Researcher: The target is the UPF0235 protein DCMF_09315 from Peptococcaceae.

Target sequence: MIDLVDKGNRIAFKVKVQPRASKSEIAGIIGDAVKLRITSPPVDGAANEAVIRFFADLFRKPAKDIAIISGLLSRNKIVEISGLSLSEAKKAFQIE

Starting nanobody, numbered sequentially: EVQLVESGGGLVQAGGSLRLSCVASGITISSDTMAWYRQPPGNERDWVATIILTVAFYADSVKGRFTVSRDNAKNTLYLQMNSLEPEDTATYYCWDEDHNIWGQGTLVTVSS

Predicted structure:
Amino acid sequence: MIDLVDKGNRIAFKVKVQPRASKSEIAGIIGDAVKLRITSPPVDGAANEAVIRFFADLFRKPAKDIAIISGLLSRNKIVEISGLSLSEAKKAFQIE
Amino acid sequence: EVQLVESGGGLVQAGGSLRLSCVASGITISSDTMAWYRQPPGNERDWVATIILTVAFYADSVKGRFTVSRDNAKNTLYLQMNSLEPEDTATYYCWDEDHNIWGQGTLVTVSS
């Protein structure tokens, strides 16, 4: 079961990153995390930048609203998005 | 004089349990995003767990075995480690993300 943490004006959640994919996409929910495929190589800086850009584009937000607050060197990351409602997050991740 | 001080590390046999404590002074951590990291000998720090408000997130390698919690009255973050394995051997660090402050670390050694 995925946890979406509503901090009022920010939503935080776990992401499991798969680099070197053919396209960037949410590949569903795996365990407690959003599975995210990204096209970048697995170099930590490039992967983090690709994660930020993906969610910024998905939710139509500036990059500064997307933060990786844990797991910067890990395929398991905690992402926090400013100005995102719980309902918007649930819709994007296809959760009721 | 802001600091985080970890304690509770030590030598334990595989399958055993330890509880780590991280006591904050000079700041109040009750609403902060707090995390545990670990640094195995000769390796980089790895993320272990993060607590945001009352919700905890874990790295896959520790999920189901480790539990992070906090006691706001004691200004203390905890890490309960169960079913310890030799690969859990590391120096464990407490981190306050909001203040960007690290503790000094506490060593956990798990023998087979």
């Amino acid at each position: 079961m995925i946890d979406l943490v509503d901090k009022g004006n920010r939503i935080a959640f776990k992401v499991k990153v798969q680099p070197r994919a053919s396209k960037s996409e949410i590949a569903g929910i795996i365990g407690d995390a959003v599975k995210l495929r990204i096209t970048s190589p697995p170099v930590d800086g490039a992967a983090n930048e690709a994660v930020i850009r993906f969610f910024a584009d998905l939710f139509r937000k500036p990059a500064k609203d997307i933060a990786i607050i844990s797991g910067l060197l890990s395929r398991n990351k905690i992402v926090e998005i400013s100005g995102l409602s719980l309902s918007e997050a649930k819709k994007a991740f296809q959760i009721e | 004089e802001v600091q985080l001080v970890e304690s509770g590390g030590g030598l334990v046999q595989a399958g055993g349990s330890l509880r780590l404590s991280c006591v904050a002074s000079g700041i109040t951590i009750s609403s902060d995003t707090m995390a545990w990291y670990r640094q195995p000998p000769g390796n980089e720090r790895d993320w272990v767990a993060t607590i945001i408000l009352t919700v905890a997130f874990y790295a896959d390698s520790v999920k189901g075995r480790f539990t992070v919690s906090r006691d706001n009255a004691k200004n203390t973050l905890y890490l309960q480690m169960n079913s310890l394995e030799p690969e859990d051997t590391a120096t464990y660090y407490c981190w306050d993300e909001d203040h960007n402050i690290w503790g000094q670390g506490t060593l956990v050694t798990v023998s087979s």

Modeller: All structures and binding outcomes here are computed predictions, not measurements.

Researcher: Do Y58S and E97H together make the binder stick better?

Modeller: Yes, predicted binding improves. In the binder's CDR2, Ser58 keeps the backbone hydrogen bond to target Lys14, which needs no particular side chain. In CDR3, His97 rests against target Ile69, which Glu97 only grazes, and framework Asp60 gains contact and a backbone hydrogen bond with target Asn76. Neither replacement can take sole credit, but the pair becomes the running best.

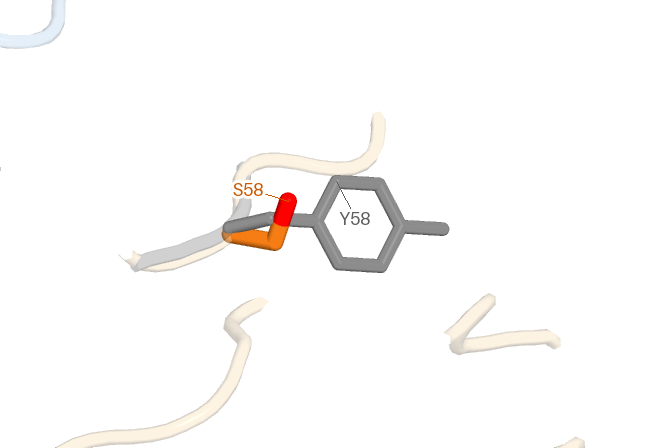
Y58S has no target residue near enough to draw; close-ups show old side chains in gray, new ones in orange and target residues in blue. Dashes in these pictures mark polar contacts in a single prediction; some don't hold up in repeat predictions, and the text doesn't count them.

Researcher: Should S58Q and H97W go into affinity maturation?

Modeller: No; they seem to undermine predicted binding severely. No reliable pose emerges to compare with the contacts to target Lys14 and Ile69. Tryptophan may be too bulky beside Ile69, but Gln58 could also be responsible.

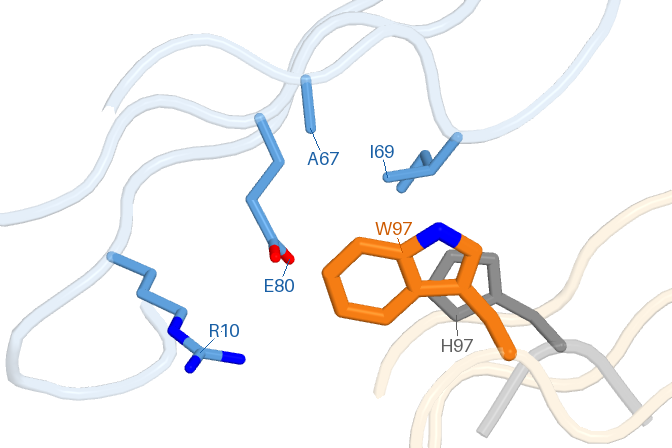
H97W with target Arg10, Ala67, Ile69 and Glu80.

Researcher: Is complex formation favoured or disfavoured by L53I with F57L?

Modeller: Strongly disfavoured in the prediction, which finds no convincing pose. In the running best, CDR2's Leu53 lies against target Lys7, while Phe57 spans target Asp3, Val5, Phe13, Lys14 and Ile78. Losing that broad aromatic surface is the likelier cause, though it is not isolated.

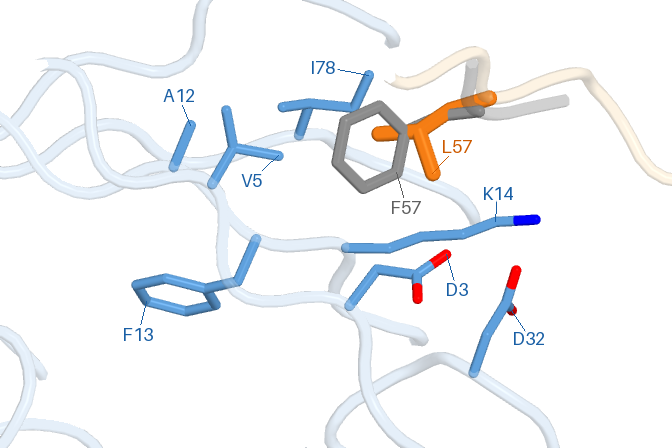
F57L among target Asp3, Val5, Phe13, Lys14 and Ile78.

Researcher: What is your best estimate for L53Q with V55I: do they strengthen, weaken or preserve binding?

Modeller: They preserve it, by this computed estimate. Gln53 gives up leucine's packing on target Lys7 and only brushes Val5, Asp6 and Lys7. Ile55, also in CDR2, covers target Asp3 and Val5 as valine does. Position 53 appears to tolerate polarity, but the running best stays.

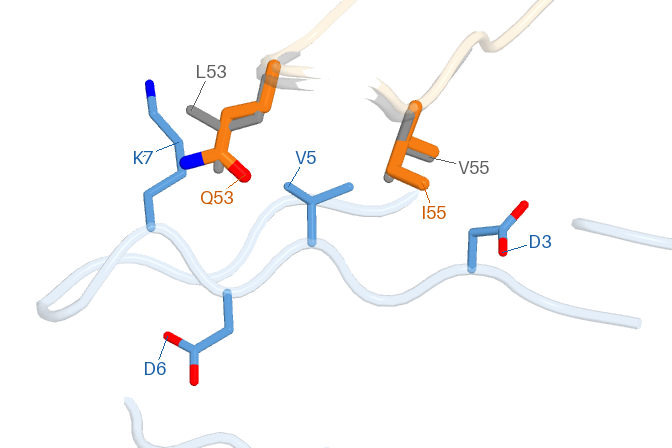
V55I and L53Q beside target Asp3, Val5, Asp6 and Lys7.

Researcher: Claim: the I52V, V55I variant binds better than the running best. Agree or disagree?

Modeller: Disagree; it is predicted to bind worse. CDR2's Val52 still meets target Val5 and Lys7, and Ile55 still meets Asp3 and Val5. These unchanged contacts do not explain the decline.

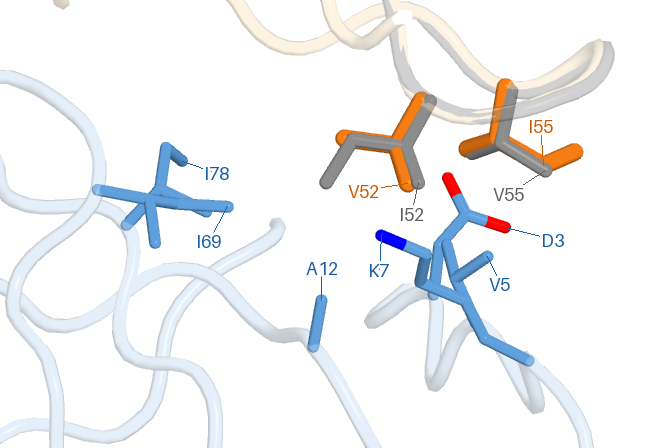
I52V and V55I near target Asp3, Val5 and Lys7.

Researcher: Does T33L improve the binder's hold on the target?

Modeller: No, it makes predicted binding much worse, and the binder cannot be placed with confidence. Thr33, in CDR1, only skims target Lys7 and Ile69. Such light contact might suggest spare room, yet a larger side chain may crowd the interface or disturb neighbouring binder loops.

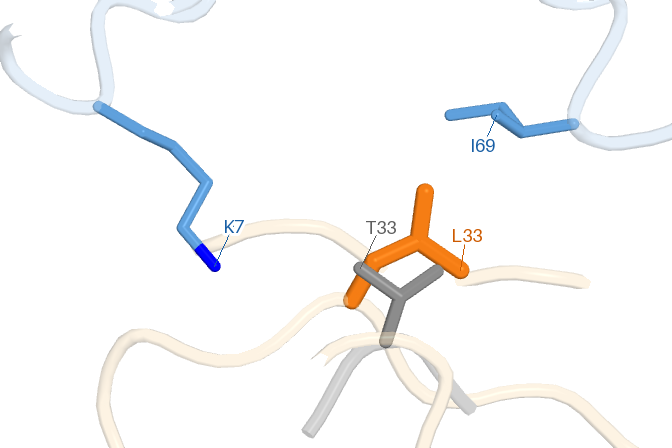
T33L beside target Lys7 and Ile69.

Researcher: Does I52Y belong in a maturation round?

Modeller: It is optional; predicted binding seems about the same. Tyr52 keeps isoleucine's contacts with target Val5 and Lys7, reaches Ala12, Ile69 and Glu80, and hydrogen-bonds to Glu80. The ring evidently fits, but wider contact brings no clear gain, so the running best keeps Ile52.

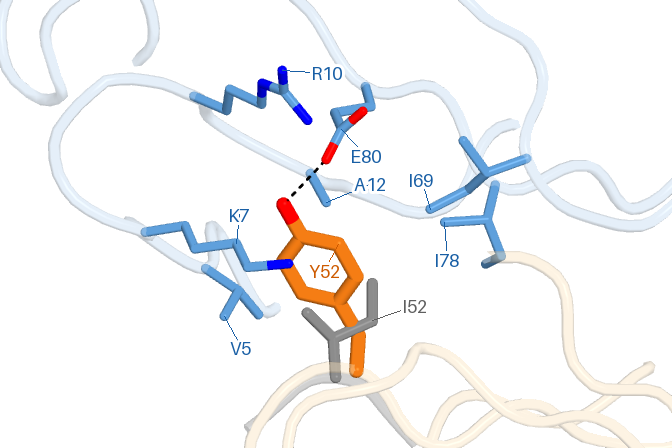
I52Y with target Val5, Lys7, Ala12, Ile69 and Glu80.

Researcher: Would T33I with H97L favour or disfavour the complex?

Modeller: They heavily disfavour it, as modelled, leaving no dependable pose. Both replace polar residues near target Ile69 with aliphatic ones, so hydrophobicity alone seems insufficient there. Enlarging position 33 is suspect after T33L, though losing the ring at 97 may contribute.

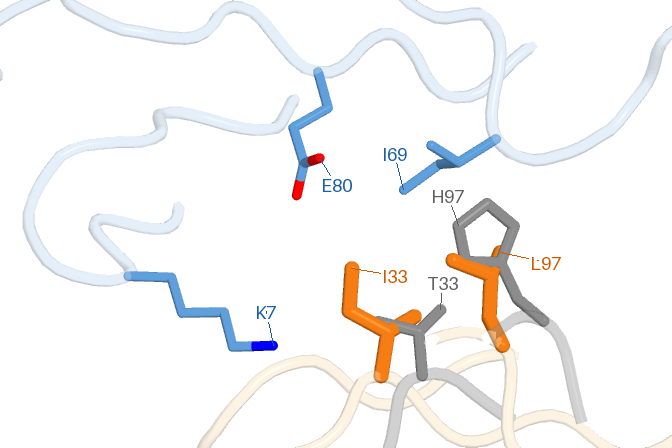
T33I and H97L near target Lys7, Ile69 and Glu80.

Researcher: Do you estimate that I52N strengthens, weakens or preserves binding?

Modeller: It weakens it greatly, by this prediction, and the pose becomes uncertain. Ile52 offers a nonpolar surface to target Val5 and Lys7, whose long side chain is largely hydrocarbon. A short amide probably packs poorly there and sheds water without finding hydrogen-bond partners.

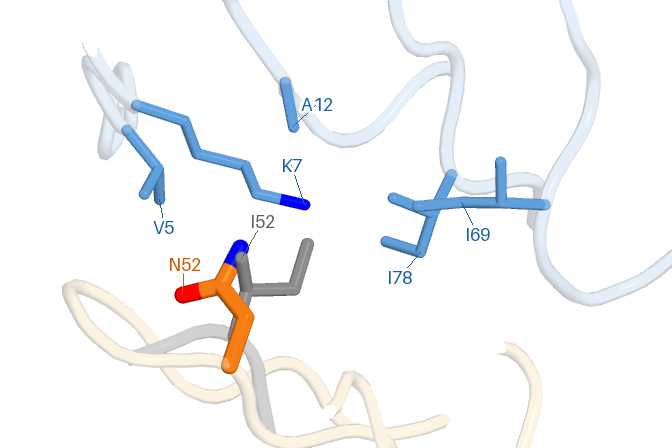
I52N, laid onto the earlier design's pose, near target Val5, Lys7 and Ile78.

Researcher: Claim: I52D with S58N beats the running best. Do you agree?

Modeller: I disagree; expected binding is far worse, with no trustworthy pose. Aspartate might in principle pair with target Lys7, but it puts a charge where isoleucine packs against Val5. That fits the I52N result, although Asn58, at the backbone link to target Lys14, may share the blame.

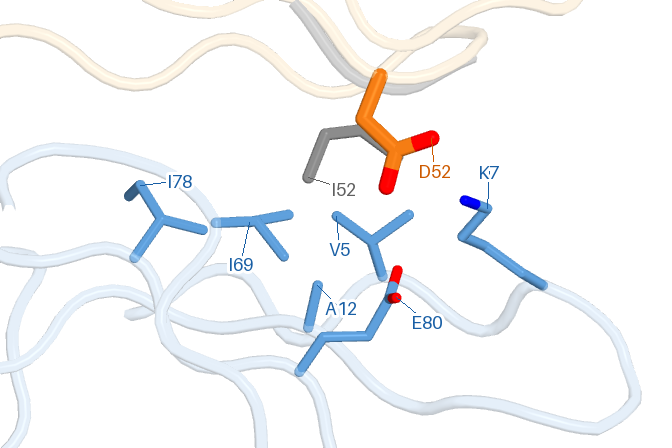
I52D, overlaid on the earlier design's pose, near target Val5, Lys7 and Glu80.

Researcher: Do T33R and I52Q make the binder stick better?

Modeller: No, predicted binding is much poorer, and no settled pose appears. Arg33 adds length and charge where threonine skims target Lys7 and Ile69, while Gln52 brings an amide to the packing site at Val5. Either could plausibly be enough.

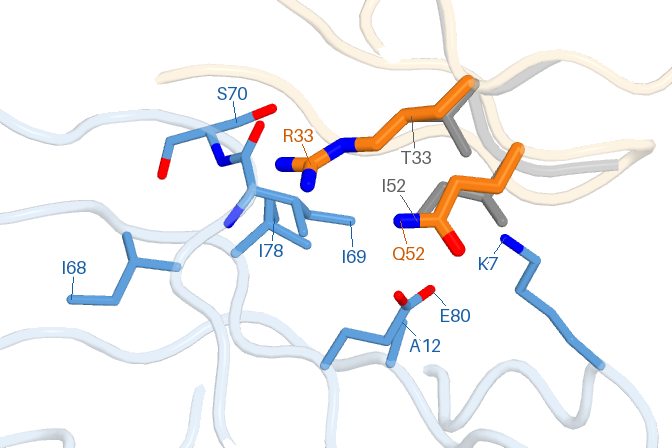
I52Q and T33R, placed on the earlier design's pose, near target Lys7, Ile69 and Glu80.

Researcher: Should I52V and L53E be taken into maturation?

Modeller: They are optional; computed binding seems essentially unaffected, and the running best stands. Val52 retains target Val5 and Lys7, while Glu53 contacts Val5 as well as Lys7. Valine at 52 is therefore tolerated in this pairing. Glutamate's charge may suit the nearby lysine, though no salt bridge is predicted.

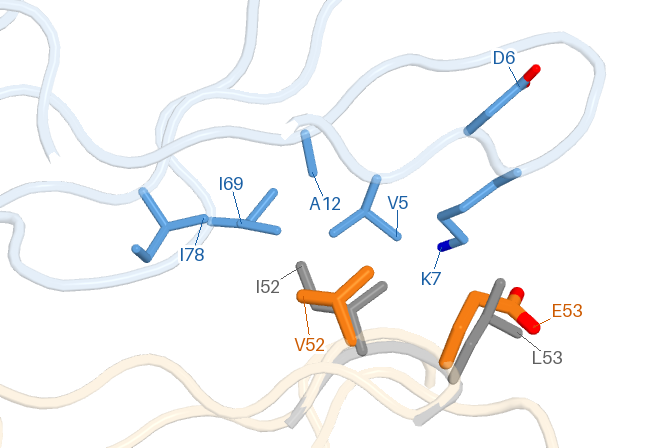
I52V and L53E beside target Val5, Asp6 and Lys7.

Researcher: Is complex formation favoured or disfavoured by I52R?

Modeller: Sharply disfavoured, according to the prediction, with no credible pose. Arginine might be long enough to reach target Glu80, but it replaces isoleucine's packing on Val5 and Lys7 with a positive charge near that lysine. The site seems to need a largely nonpolar side chain.

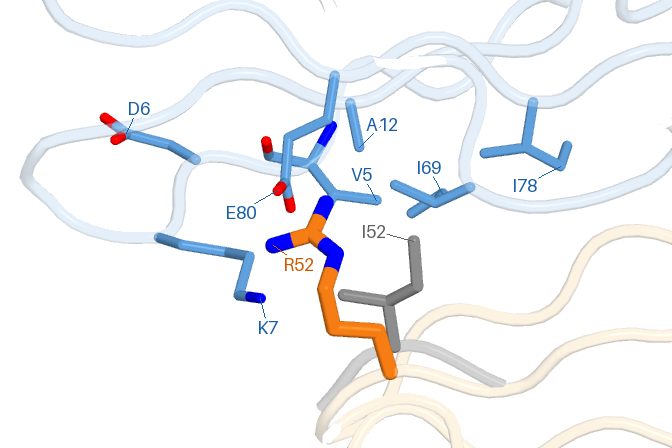
I52R, superimposed on the earlier design's pose, near target Val5, Lys7 and Glu80.

Researcher: What is your estimate for I52Y with H97Y: stronger, weaker or preserved binding?

Modeller: Stronger, by this computed estimate. Tyr52 again extends from target Val5 and Lys7 to Ala12, Ile69 and Glu80, with a hydrogen bond to Glu80. Tyr97 takes over histidine's contact with Ile69. Since I52Y alone is about neutral, H97Y appears to make the difference, at least alongside Tyr52, perhaps by covering Ile69 better. Both enter the running best.

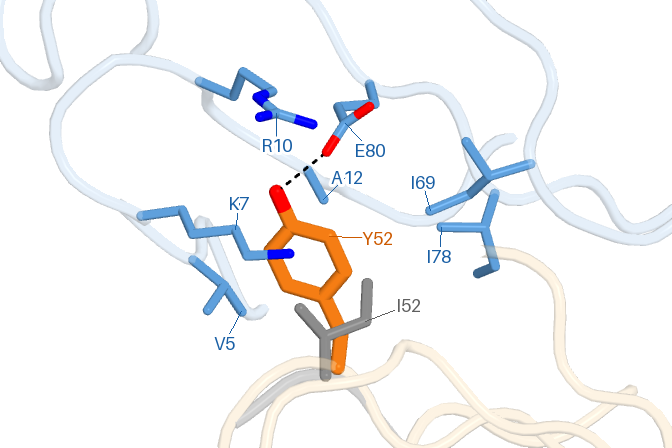
I52Y among target Val5, Lys7, Ala12, Ile69 and Glu80.

Researcher: Claim: the W95Q variant is a better binder than the running best. Agree or disagree?

Modeller: Agree, it is predicted to bind better, and it becomes the running best. Trp95, in CDR3, makes only glancing contact with target Ile69, and Gln95 has no persistent target contact. The contacts do not explain the gain; removing bulk might let neighbouring side chains settle.

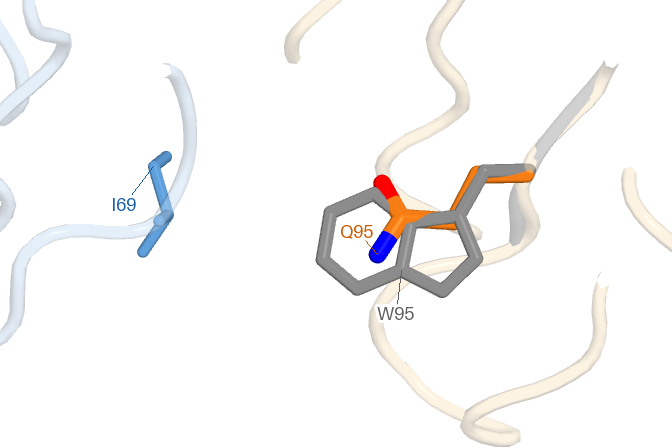
W95Q near target Ile69.

Researcher: Does V55D help the binder stick?

Modeller: No, it makes predicted binding far worse. Val55 lies against target Asp3 and Val5; Asp55 keeps Val5 but brings its negative charge close to Asp3, so repulsion is a likely cause. Binder Phe57 also loses target Lys14 and gains Ala12, and binder Glu44 approaches the similarly charged target Asp44.

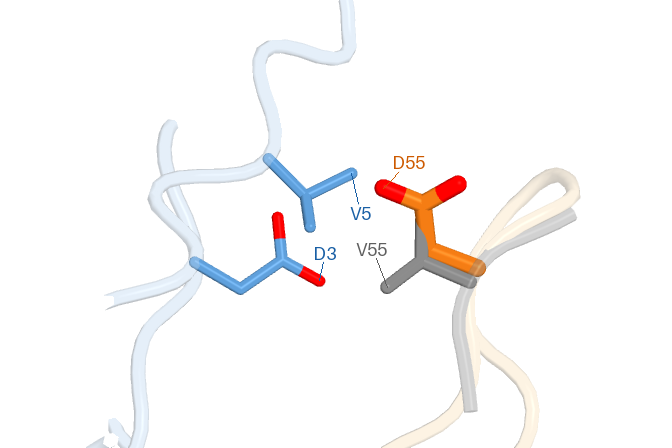
V55D beside target Asp3 and Val5.

Researcher: Should Y52I and F57V go forward for maturation?

Modeller: No; they seem to damage predicted binding badly, leaving no reliable pose. The pair removes Tyr52's hydroxyl, which bonds to target Glu80, and Phe57's ring, which stretches from target Asp3 to Ile78. Earlier designs accommodate Ile52, so suspicion falls on Val57, although neither replacement is isolated here.

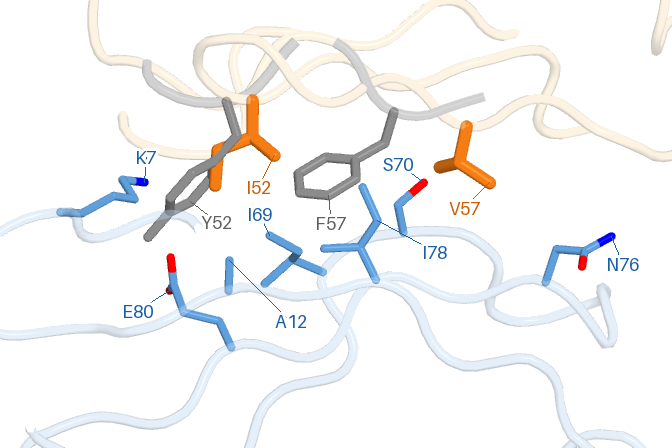
Y52I and F57V near target Lys7, Ala12, Ile69, Ile78 and Glu80.

Researcher: Which design is best overall?

Modeller: The one carrying I52Y, Y58S, W95Q and E97Y. It is predicted to bind far better than the start, with a confidently modelled interface.

Final sequence: EVQLVESGGGLVQAGGSLRLSCVASGITISSDTMAWYRQPPGNERDWVATIYLTVAFSADSVKGRFTVSRDNAKNTLYLQMNSLEPEDTATYYCQDYDHNIWGQGTLVTVSS

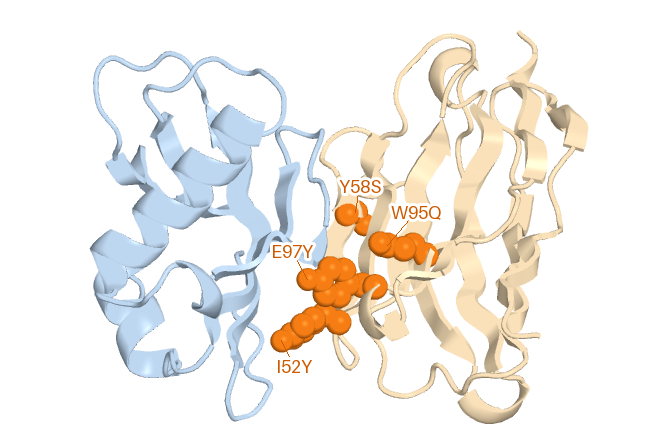
The whole final complex, with the target pale blue, the binder pale orange and side chains that differ from the start as orange spheres.

Researcher: What does this target want from a binder?

Modeller: The predictions favour covering its strands with nonpolar and aromatic side chains, largely from CDR2. Binder Phe57 spreads over target Val5, Phe13, Lys14 and Ile78, and both variants that replace it fare badly, though each has another change. Position 52 suits isoleucine or tyrosine against Val5 and Lys7, and 55 a small hydrophobic residue. Tyr97 suits target Ile69 alongside Tyr52, while glutamine is preferred to tryptophan at 95. Position 53 accepts some polar residues, and 58 binds through its backbone.

Other binder contacts are never varied, so their importance is inferred. Trp47 lies on target Ser70, Gly71, Asn76 and Ile78; Thr50 hydrogen-bonds to Ser70, and Tyr37 to the Gly71 backbone. Asp60 forms salt bridges with target Lys14 and Lys16, and Lys63 with target Asp32.

The predictions argue against enlarging binder Thr33, shrinking Phe57, putting amides or charges at 52, and placing a negative charge at 55 beside target Asp3.